# Reshaping a nanobody against a Vibrionales monooxygenase

The target was an antibiotic biosynthesis monooxygenase from Vibrionales.

Target sequence: MDNSIFVTAELKIKDGIDREQAIKEIEQFCLDMQSEDGCLQATASYDSEDLQRVILWERYQNEAAIQAHFVMPHTQAFIEHGFADLVQAFKTQCQSQSQSQSQSQSQSQSQSAHKEGTAA

Starting nanobody, numbered sequentially along the chain: QVQLQESGGGLVQPGGSLRLSCAASGFTSDYDNSSWVRQAPGEGREWVSTINWGGGDTYYADSVEGRFTIARDNVKNTLYLLMDSLKSDDTAVYYCARYRVRRGSAFEIYWGQGTQVTVSS

The predicted pose of the binder on its target:
């Protein structure tokens, strides 16, 4: 039974930001997230058509890990560098594969990041 | 801008109790989440506890669960940390943090200046 919590975040690289530099920053942020005790996954993928769109695929062992992530120095540093905006984010869990595949992107934005949109 | 001010720290014996407060002023939102984070000398920051928007859900680090209680008073715009059964390992500077996430904009996080808690062995 997988009780971990998935966080999927859509970022937009800001207009005028060098994309190669933004990717370097995002990749480093993912490495920093992987160093967090409760972070099980942190991976970025880049849209092939909208070159400003990035999806972060995160997984945490529990809610406490998500809360700790928001107060890590590397999280604050990434936000302060300002290479990208958070477009939207979703916090989801497996429900023994039985509940629904149509979970809305706006559904249950719990914890501060997911109730109002999550920060990566 | 949001400004945060911690208070209530001090020197306490092992097994003792303290109540920390964090008063917020400035442009705050009922949708902010609030956290306590601590830093012992020579150590990195350690997340302690969070209370989410709406006040219904609380979360604790394993090291403090069962001993610490986070609470908030939205009318007074004040966050609390009730610390019981204190141990020497709890010695640290305790910071409050308040953050918000807005769709289509940057994540915002604000920190207080910290208050020292010392549990003397």
């Amino acid at each position: 039974m997988d009780n971990s919590i998935f966080v999927t975040a859509e970022l937009k690289i800001k207009d005028g930001i060098d994309r190669e530099q933004a990717i370097k920053e995002i990749e480093q942020f993912c490495l920093d997230m992987q160093s967090e005790d409760g972070c099980l996954q942190a991976t970025a993928s880049y849209d092939s058509e909208d070159l400003q769109r990035v999806i972060l695929w995160e997984r945490y062992q529990n809610e406490a890990a998500i809360q700790a992530h928001f107060v890590m120095p590397h999280t604050q540093a990434f936000i302060e560098h300002g290479f990208a905006d958070l477009v939207q984010a979703f916090k989801t869990q497996c429900q023994s594969q039985s509940q629904s595949q149509s979970q809305s992107q706006s559904q249950s934005q719990s914890q501060s990041a997911h109730k109002e949109g999550t920060a990566a | 801008q949001v400004q945060l001010q911690e208070s209530g720290g001090g020197l306490v014996q092992p097994g003792g109790s303290l109540r920390l407060s964090c008063a917020a002023s400035g442009f705050t939102s009922d949708y902010d989440n609030s956290s306590w984070v601590r830093q012992a000398p020579g150590e990195g920051r350690e997340w302690v506890s969070t209370i989410n928007w709406g006040g219904g859900d609380t979360y604790y680090a394993d090291s403090v669960e069962g001993r610490f209680t986070i609470a908030r008073d939205n009318v007074k715009n004040t966050l609390y940390l009730l610390m019981d059964s204190l141990k020497s390992d709890d010695t640290a500077v305790y910071y409050c943090a308040r953050y918000r996430v807005r769709r289509g904009s940057a994540f915002e996080i604000y920190w207080g200046q910290g208050t020292q808690v010392t549990v003397s062995s």

All structures and binding outcomes described here were predicted by a model, not measured.

## CDR1 and CDR3 at the target surface

The first variant was p.Asn33Ile/p.Tyr99Ala. In the starting baseline, Asn33 grazed target Gln67, while Tyr99 hydrogen-bonded to it and rested against target Phe70. Computed binding went down. No reliable pose emerged, though shrinking tyrosine to alanine may have left a gap.

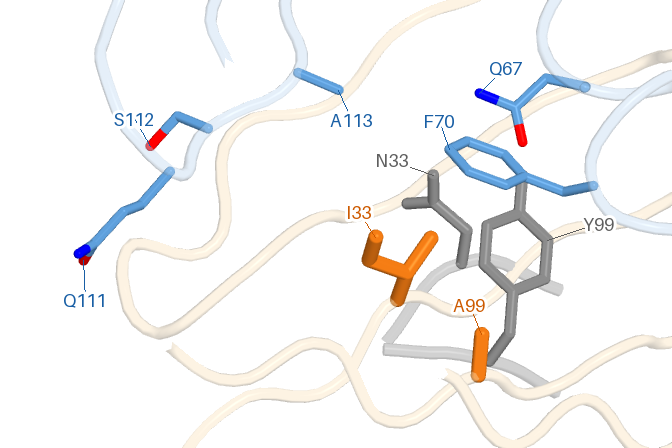
The substitutions p.Asn33Ile/p.Tyr99Ala near target Gln67 and Phe70, with old side chains gray, new ones orange and target residues blue. These views use one predicted model apiece and draw its polar contacts as dashes; the description keeps to bonds found in a majority of the models.

Next, p.Asn33Gly/p.Ser35Tyr/p.Arg103Lys altered residues in light contact: Asn33 with target Gln67, Ser35 with target Val71, and Arg103 around target Val87. The variant was predicted to bind worse. Its placement was uncertain, so contacts could not explain why.

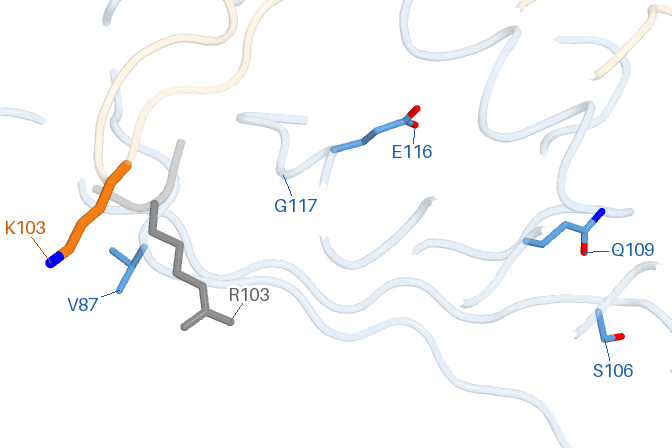
The substitution p.Arg103Lys near target Val87, Gln109 and Glu116.

Before p.Trp53Arg/p.Ser105Arg/p.Phe107Trp, Trp53 had no lasting contact, Ser105 brushed target Leu86, and Phe107 lay against target Phe70 and Ile79. Computed binding went up, and this became the baseline. In a shifted pose, Arg105 formed a salt bridge with target Glu58 and leaned on Leu86, while binder Val101 reached target Phe70. Neither Arg53 nor Trp107 held a steady contact. Arginine, pairing a charged tip with a long hydrocarbon stem, plausibly suited this acidic and nonpolar patch, but its contribution was not isolated.

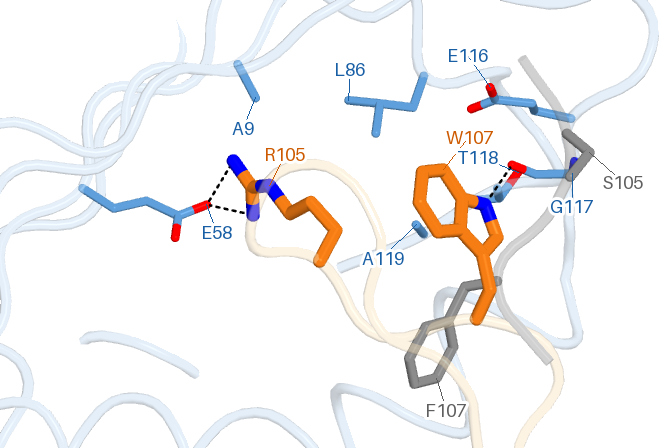
The substitutions p.Ser105Arg/p.Phe107Trp near target Glu58 and Leu86, with the old binder overlaid on the new pose.

## Around target Phe70 and Leu86

In p.Asn33Gln/p.Asp57Ser/p.Trp107Phe, only Asn33 among the old residues had even a faint contact, with target Gln67. The predicted effect was negative. Without a dependable pose, the cause remained open.

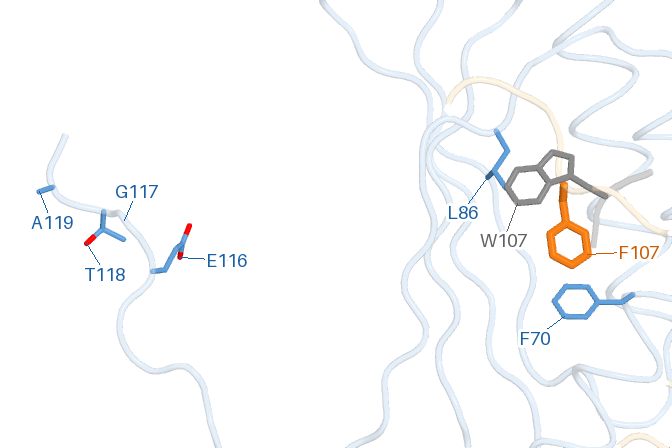
The substitution p.Trp107Phe near target Phe70, Leu86 and Thr118.

The variant p.Asp57Ser/p.Val101Phe/p.Ile109Leu replaced the unengaged Asp57, Val101 on target Phe70, and Ile109, which skimmed target Phe70 and Ile79. It was less likely to bind, by the model. Phe101 kept the Phe70 contact and Leu109 met target Gln76, but the binder moved. New hydrogen bonds to target Gln67, Gln76 and the Leu86 backbone apparently did not offset losses that included the Arg105 salt bridge.

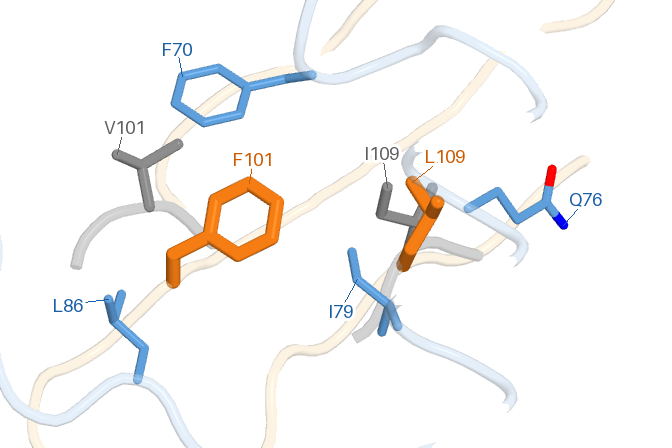
The substitutions p.Val101Phe/p.Ile109Leu near target Phe70 and Gln76, with the old binder overlaid on the new pose.

With p.Ser35Met/p.Ile109Val, two marginal contacts were changed: Ser35 with target Val71, and Ile109 with target Phe70 and Ile79. Computed binding fell sharply. The model found no convincing pose, and such faint contacts did not account for the drop.

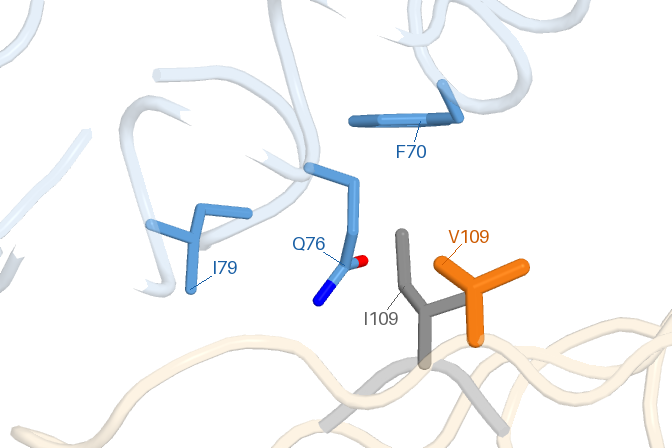
The substitution p.Ile109Val near target Phe70, Gln76 and Ile79.

The substitutions p.Gly104Ser/p.Arg105Gly/p.Trp107Arg all lay in CDR3. Gly104 had grazed target Phe70, Arg105 had engaged target Glu58 and Leu86, and Trp107 had lacked a steady partner. The predicted effect was strongly negative, with no reliable pose. Glycine cannot form the salt bridge, which probably contributed.

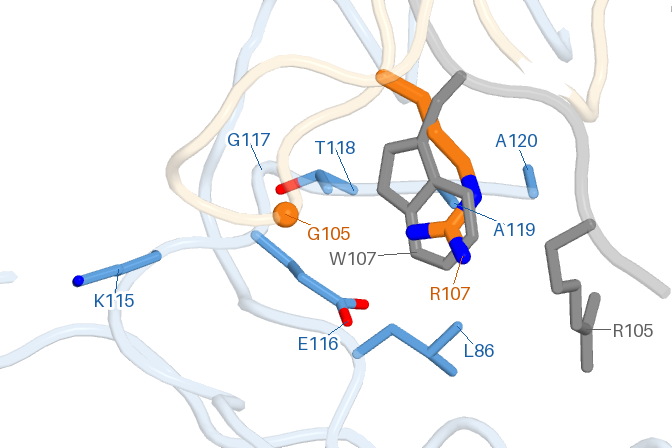
The substitutions p.Arg105Gly/p.Trp107Arg near target Leu86 and Glu116, with the variant overlaid on the earlier pose.

Before p.Tyr99Leu/p.Arg105Lys/p.Ala106Gly, Tyr99 covered target Phe70 and Val71, Arg105 bridged to target Glu58, and Ala106 sat against target Phe70. This variant was predicted to bind worse. The pose shifted: Leu99 retained Phe70, but Lys105 and Gly106 made only glancing contacts around target Leu86. Lysine kept the charge without keeping the bridge, suggesting that arginine's reach or the loop's shape also mattered.

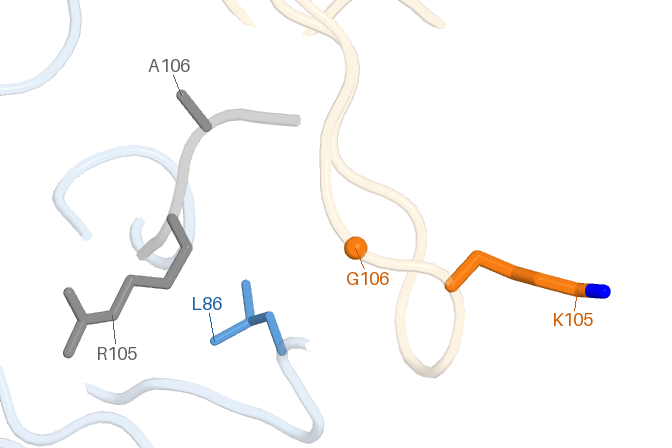
The substitutions p.Arg105Lys/p.Ala106Gly near target Leu86, with the old binder overlaid on the new pose.

Both residues enlarged by p.Val101Trp/p.Ala106Ile had rested on target Phe70. Computed binding decreased. Trp101 spanned target Phe70 and Leu86, while Ile106 only brushed target Asp85, and binder Arg105 lost its hold on Glu58 and Leu86. The added bulk may have pushed the loop out of position.

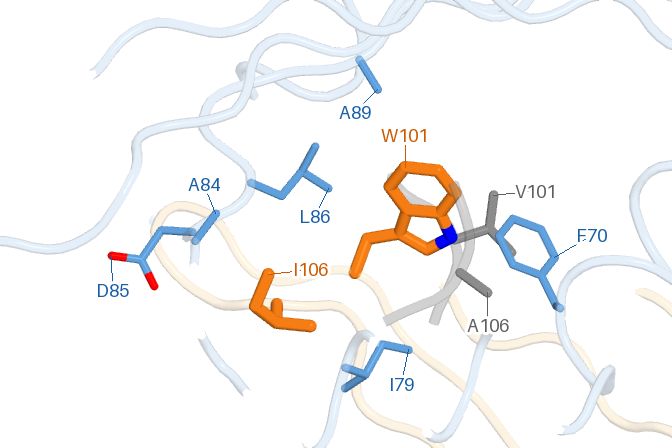
The substitutions p.Val101Trp/p.Ala106Ile near target Phe70, Asp85 and Leu86, with the old binder overlaid on the new pose.

The variant p.Tyr99Ile/p.Trp107Phe/p.Ile109Leu exchanged Tyr99 on target Phe70 and Val71, the unengaged Trp107, and Ile109 at the edge of target Phe70 and Ile79. By the model, it was much less likely to bind. No trustworthy pose was available to separate the substitutions' effects.

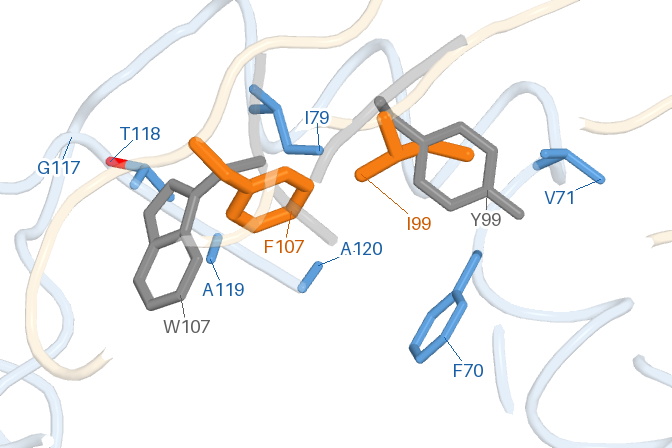
The substitutions p.Tyr99Ile/p.Trp107Phe near target Phe70, Val71 and Ile79, with the variant overlaid on the earlier pose.

In p.Arg103Trp/p.Gly104Asp/p.Trp107Phe, the outgoing Arg103 had hydrogen-bonded to the target's Val87 backbone, touched Gln88 and paired with Glu116. Gly104 had skimmed target Phe70, and Trp107 had no stable contact. The predicted effect was negative. In an altered pose, Trp103 met target Gln109 and Ser110, Asp104 found no partner, and Phe107 contacted target Phe70, Ile79 and Lys115. Losing arginine's polar interactions may have outweighed the aromatic packing.

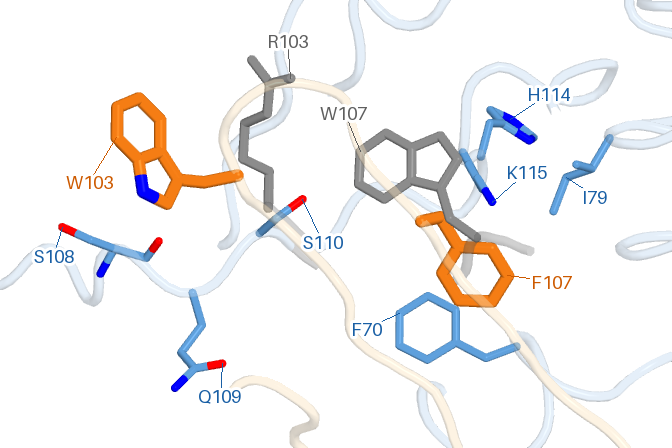
The substitutions p.Arg103Trp/p.Trp107Phe near target Phe70, Ile79, Gln109 and Ser110.

## CDR2 and the flanks of CDR3

Before p.Asn52Lys/p.Asp57Ser/p.Tyr99Ile, Asn52 grazed target Gln67, Asp57 had no steady partner, and Tyr99 lay on target Phe70 and Val71. The variant was predicted to bind better and became the baseline. Lys52 formed a salt bridge with target Glu63, despite the like charge of target Lys91 nearby. Ile99 kept the Val71 contact, and binder Arg105 gained target Ala9 and Ala89. The new charge pair was a plausible contributor, although not tested alone. The other two substitutions had each appeared in poorer variants, showing how little a combined result says about its parts.

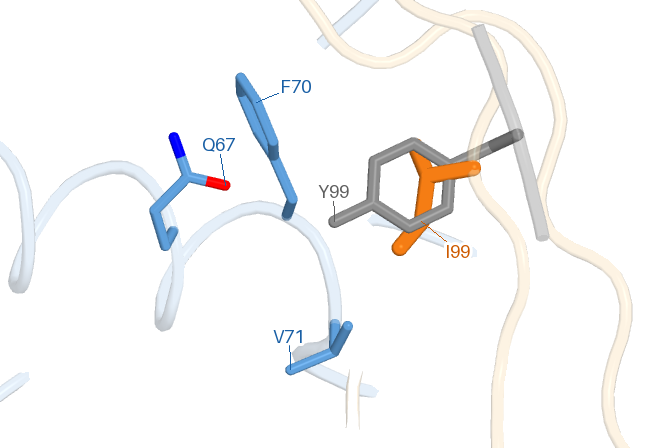
The substitution p.Tyr99Ile near target Gln67, Phe70 and Val71.

Of the residues replaced in p.Arg53Trp/p.Ala106Gly/p.Glu108Pro, only Ala106 had steady contacts: packing with target Phe70 and a backbone hydrogen bond to target Ala120. Computed binding dropped steeply. The binder shifted, leaving Gly106 just brushing target Leu86, and Trp53 and Pro108 unengaged. Glycine loosens a backbone and proline restricts it, so either could have reshaped CDR3.

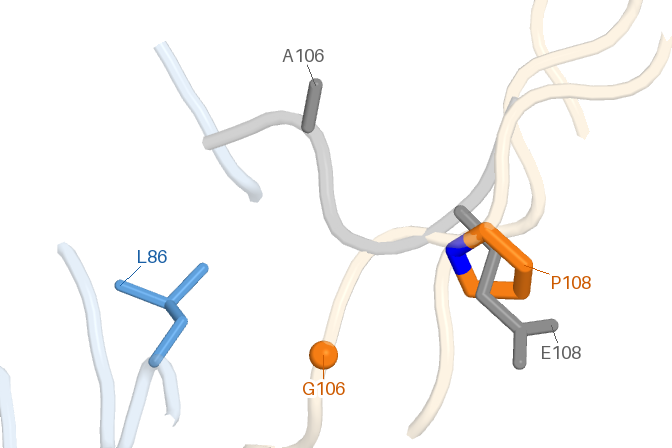
The substitutions p.Ala106Gly/p.Glu108Pro near target Leu86, with the old binder overlaid on the new pose.

The variant p.Tyr59Asn/p.Gly104Thr/p.Trp107Phe replaced a tyrosine lying across target Glu63, Ala64 and Gln67. Gly104 had lightly touched target Phe70, and Trp107 target Ile79 and the C-terminal tail. It was predicted to bind far worse. The pose was unresolved, though asparagine would probably cover less of the helix than tyrosine's ring.

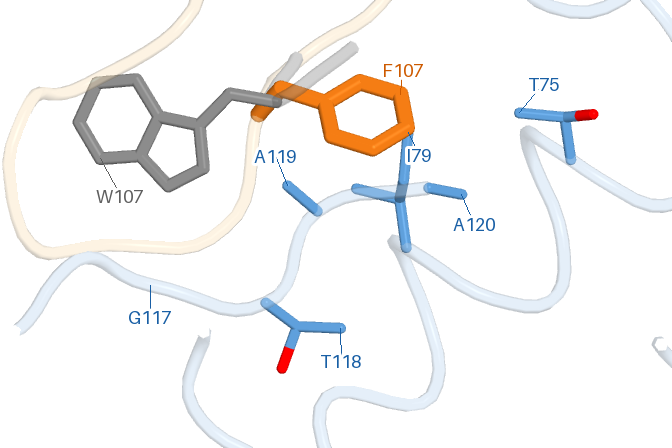
The substitution p.Trp107Phe near target Ile79 and Thr118, with the variant overlaid on the earlier pose.

## Target Gln67 and the strand surface

Before p.Asn33Gln/p.Arg103Met, Asn33 hydrogen-bonded to target Gln67, while Arg103 contacted target Gln88, Ser112 and Ala113, hydrogen-bonding to the serine. The predicted effect was positive, and both substitutions were carried forward. Gln33 kept its hydrogen bond and reached target Phe70, and Met103 lay along target Leu86, Val87 and Gln88. Binder Thr50 gained a hydrogen bond to Gln67, although some packing elsewhere was lost. Glutamine's extra length and methionine's flexible, nonpolar chain may both have improved the fit.

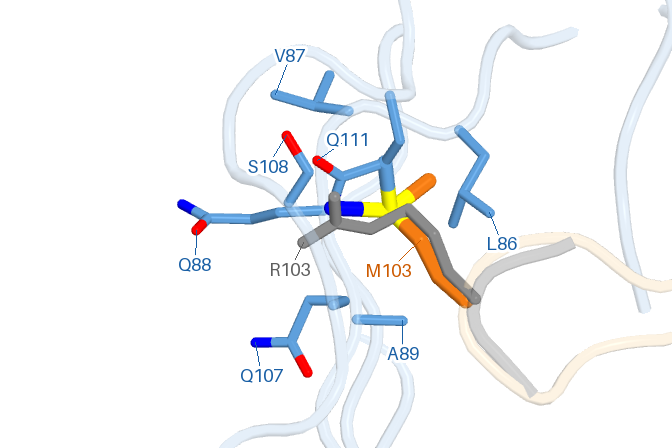
The substitution p.Arg103Met near target Leu86, Val87 and Gln88.

With p.Gln33Phe/p.Tyr59Asn/p.Arg105Trp, the changes fell on Gln33 at target Gln67 and Phe70, Tyr59 at target Glu63 and Gln67, and Arg105 at target Glu58 and its nonpolar surroundings. Computed binding went down markedly. Phe33 retained only target Phe70, and Asn59 only target Gln67. Trp105 packed widely, including against target Leu11 and Leu56, but the salt bridges to Glu58 and Glu63 vanished. Hydrophobic contact seemingly could not replace the polar pairings.

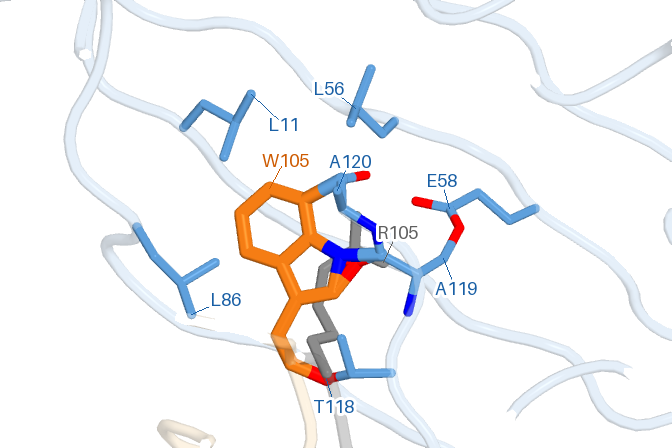
The substitution p.Arg105Trp near target Leu11, Leu56 and Glu58.

Before p.Met103Arg/p.Ala106Gly/p.Trp107Phe, Met103 followed target Leu86 to Gln88, Ala106 held target Phe70 and Ala120, and Trp107 lay along target Lys115 to Ala119. The model rated this variant much less likely to bind. Arg103 and Gly106 made only faint contacts, Phe107 moved to target Phe70 and Ile79, and binder Arg105 lost its salt bridge in the shifted pose. That bridge probably depended on the surrounding loop.

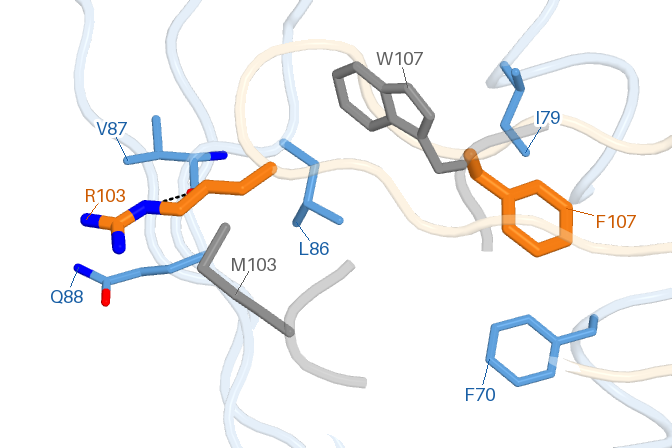
The substitutions p.Met103Arg/p.Trp107Phe near target Phe70, Ile79 and Val87, with the old binder overlaid on the new pose.

## The interface as a whole

The best design was the baseline established by p.Asn33Gln/p.Arg103Met, which also carried p.Asn52Lys/p.Trp53Arg/p.Asp57Ser/p.Tyr99Ile/p.Ser105Arg/p.Phe107Trp. It was predicted to bind far better than the start, with moderate confidence in its interface.

Its sequence: QVQLQESGGGLVQPGGSLRLSCAASGFTSDYDQSSWVRQAPGEGREWVSTIKRGGGSTYYADSVEGRFTIARDNVKNTLYLLMDSLKSDDTAVYYCARIRVRMGRAWEIYWGQGTQVTVSS

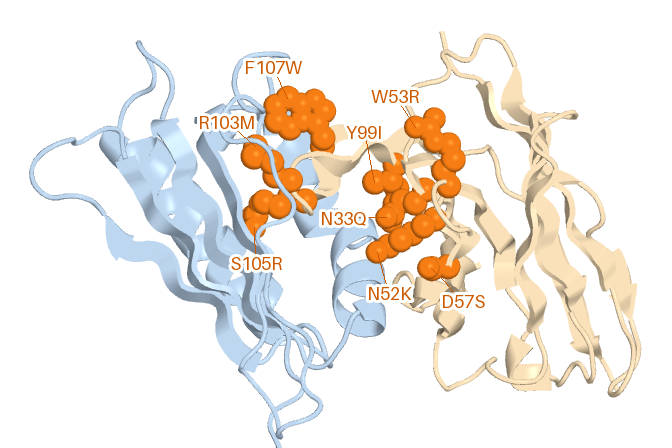
The whole complex, with the target pale blue, the binder pale orange and side chains that differ from the start as orange spheres.

On the target's strands, the predictions favored arginine at binder position 105, pairing with Glu58, and a flexible nonpolar chain at 103, along Leu86 to Gln88. They also favored a small alanine at 106 against target Phe70 and tryptophan at 107 beside the target's tail.

On the helices, they favored binder Lys52 opposite target Glu63, Gln33 and Thr50 hydrogen-bonding to target Gln67, an aromatic Tyr59 alongside, and nonpolar Ile99 and Ile109. Framework Val37, Arg45, Trp47 and Trp111 contacted the target between Ala64 and Gln76 but were never varied.

The predictions disfavored variants that replaced binder Arg105, Ala106, Trp107 or Tyr59, added a side chain at 104, or put a bulky aromatic at 101. Because substitutions always came in groups, these preferences remained inferences, and they pointed toward preserving the salt bridges and the shape of CDR3 before adding bulk.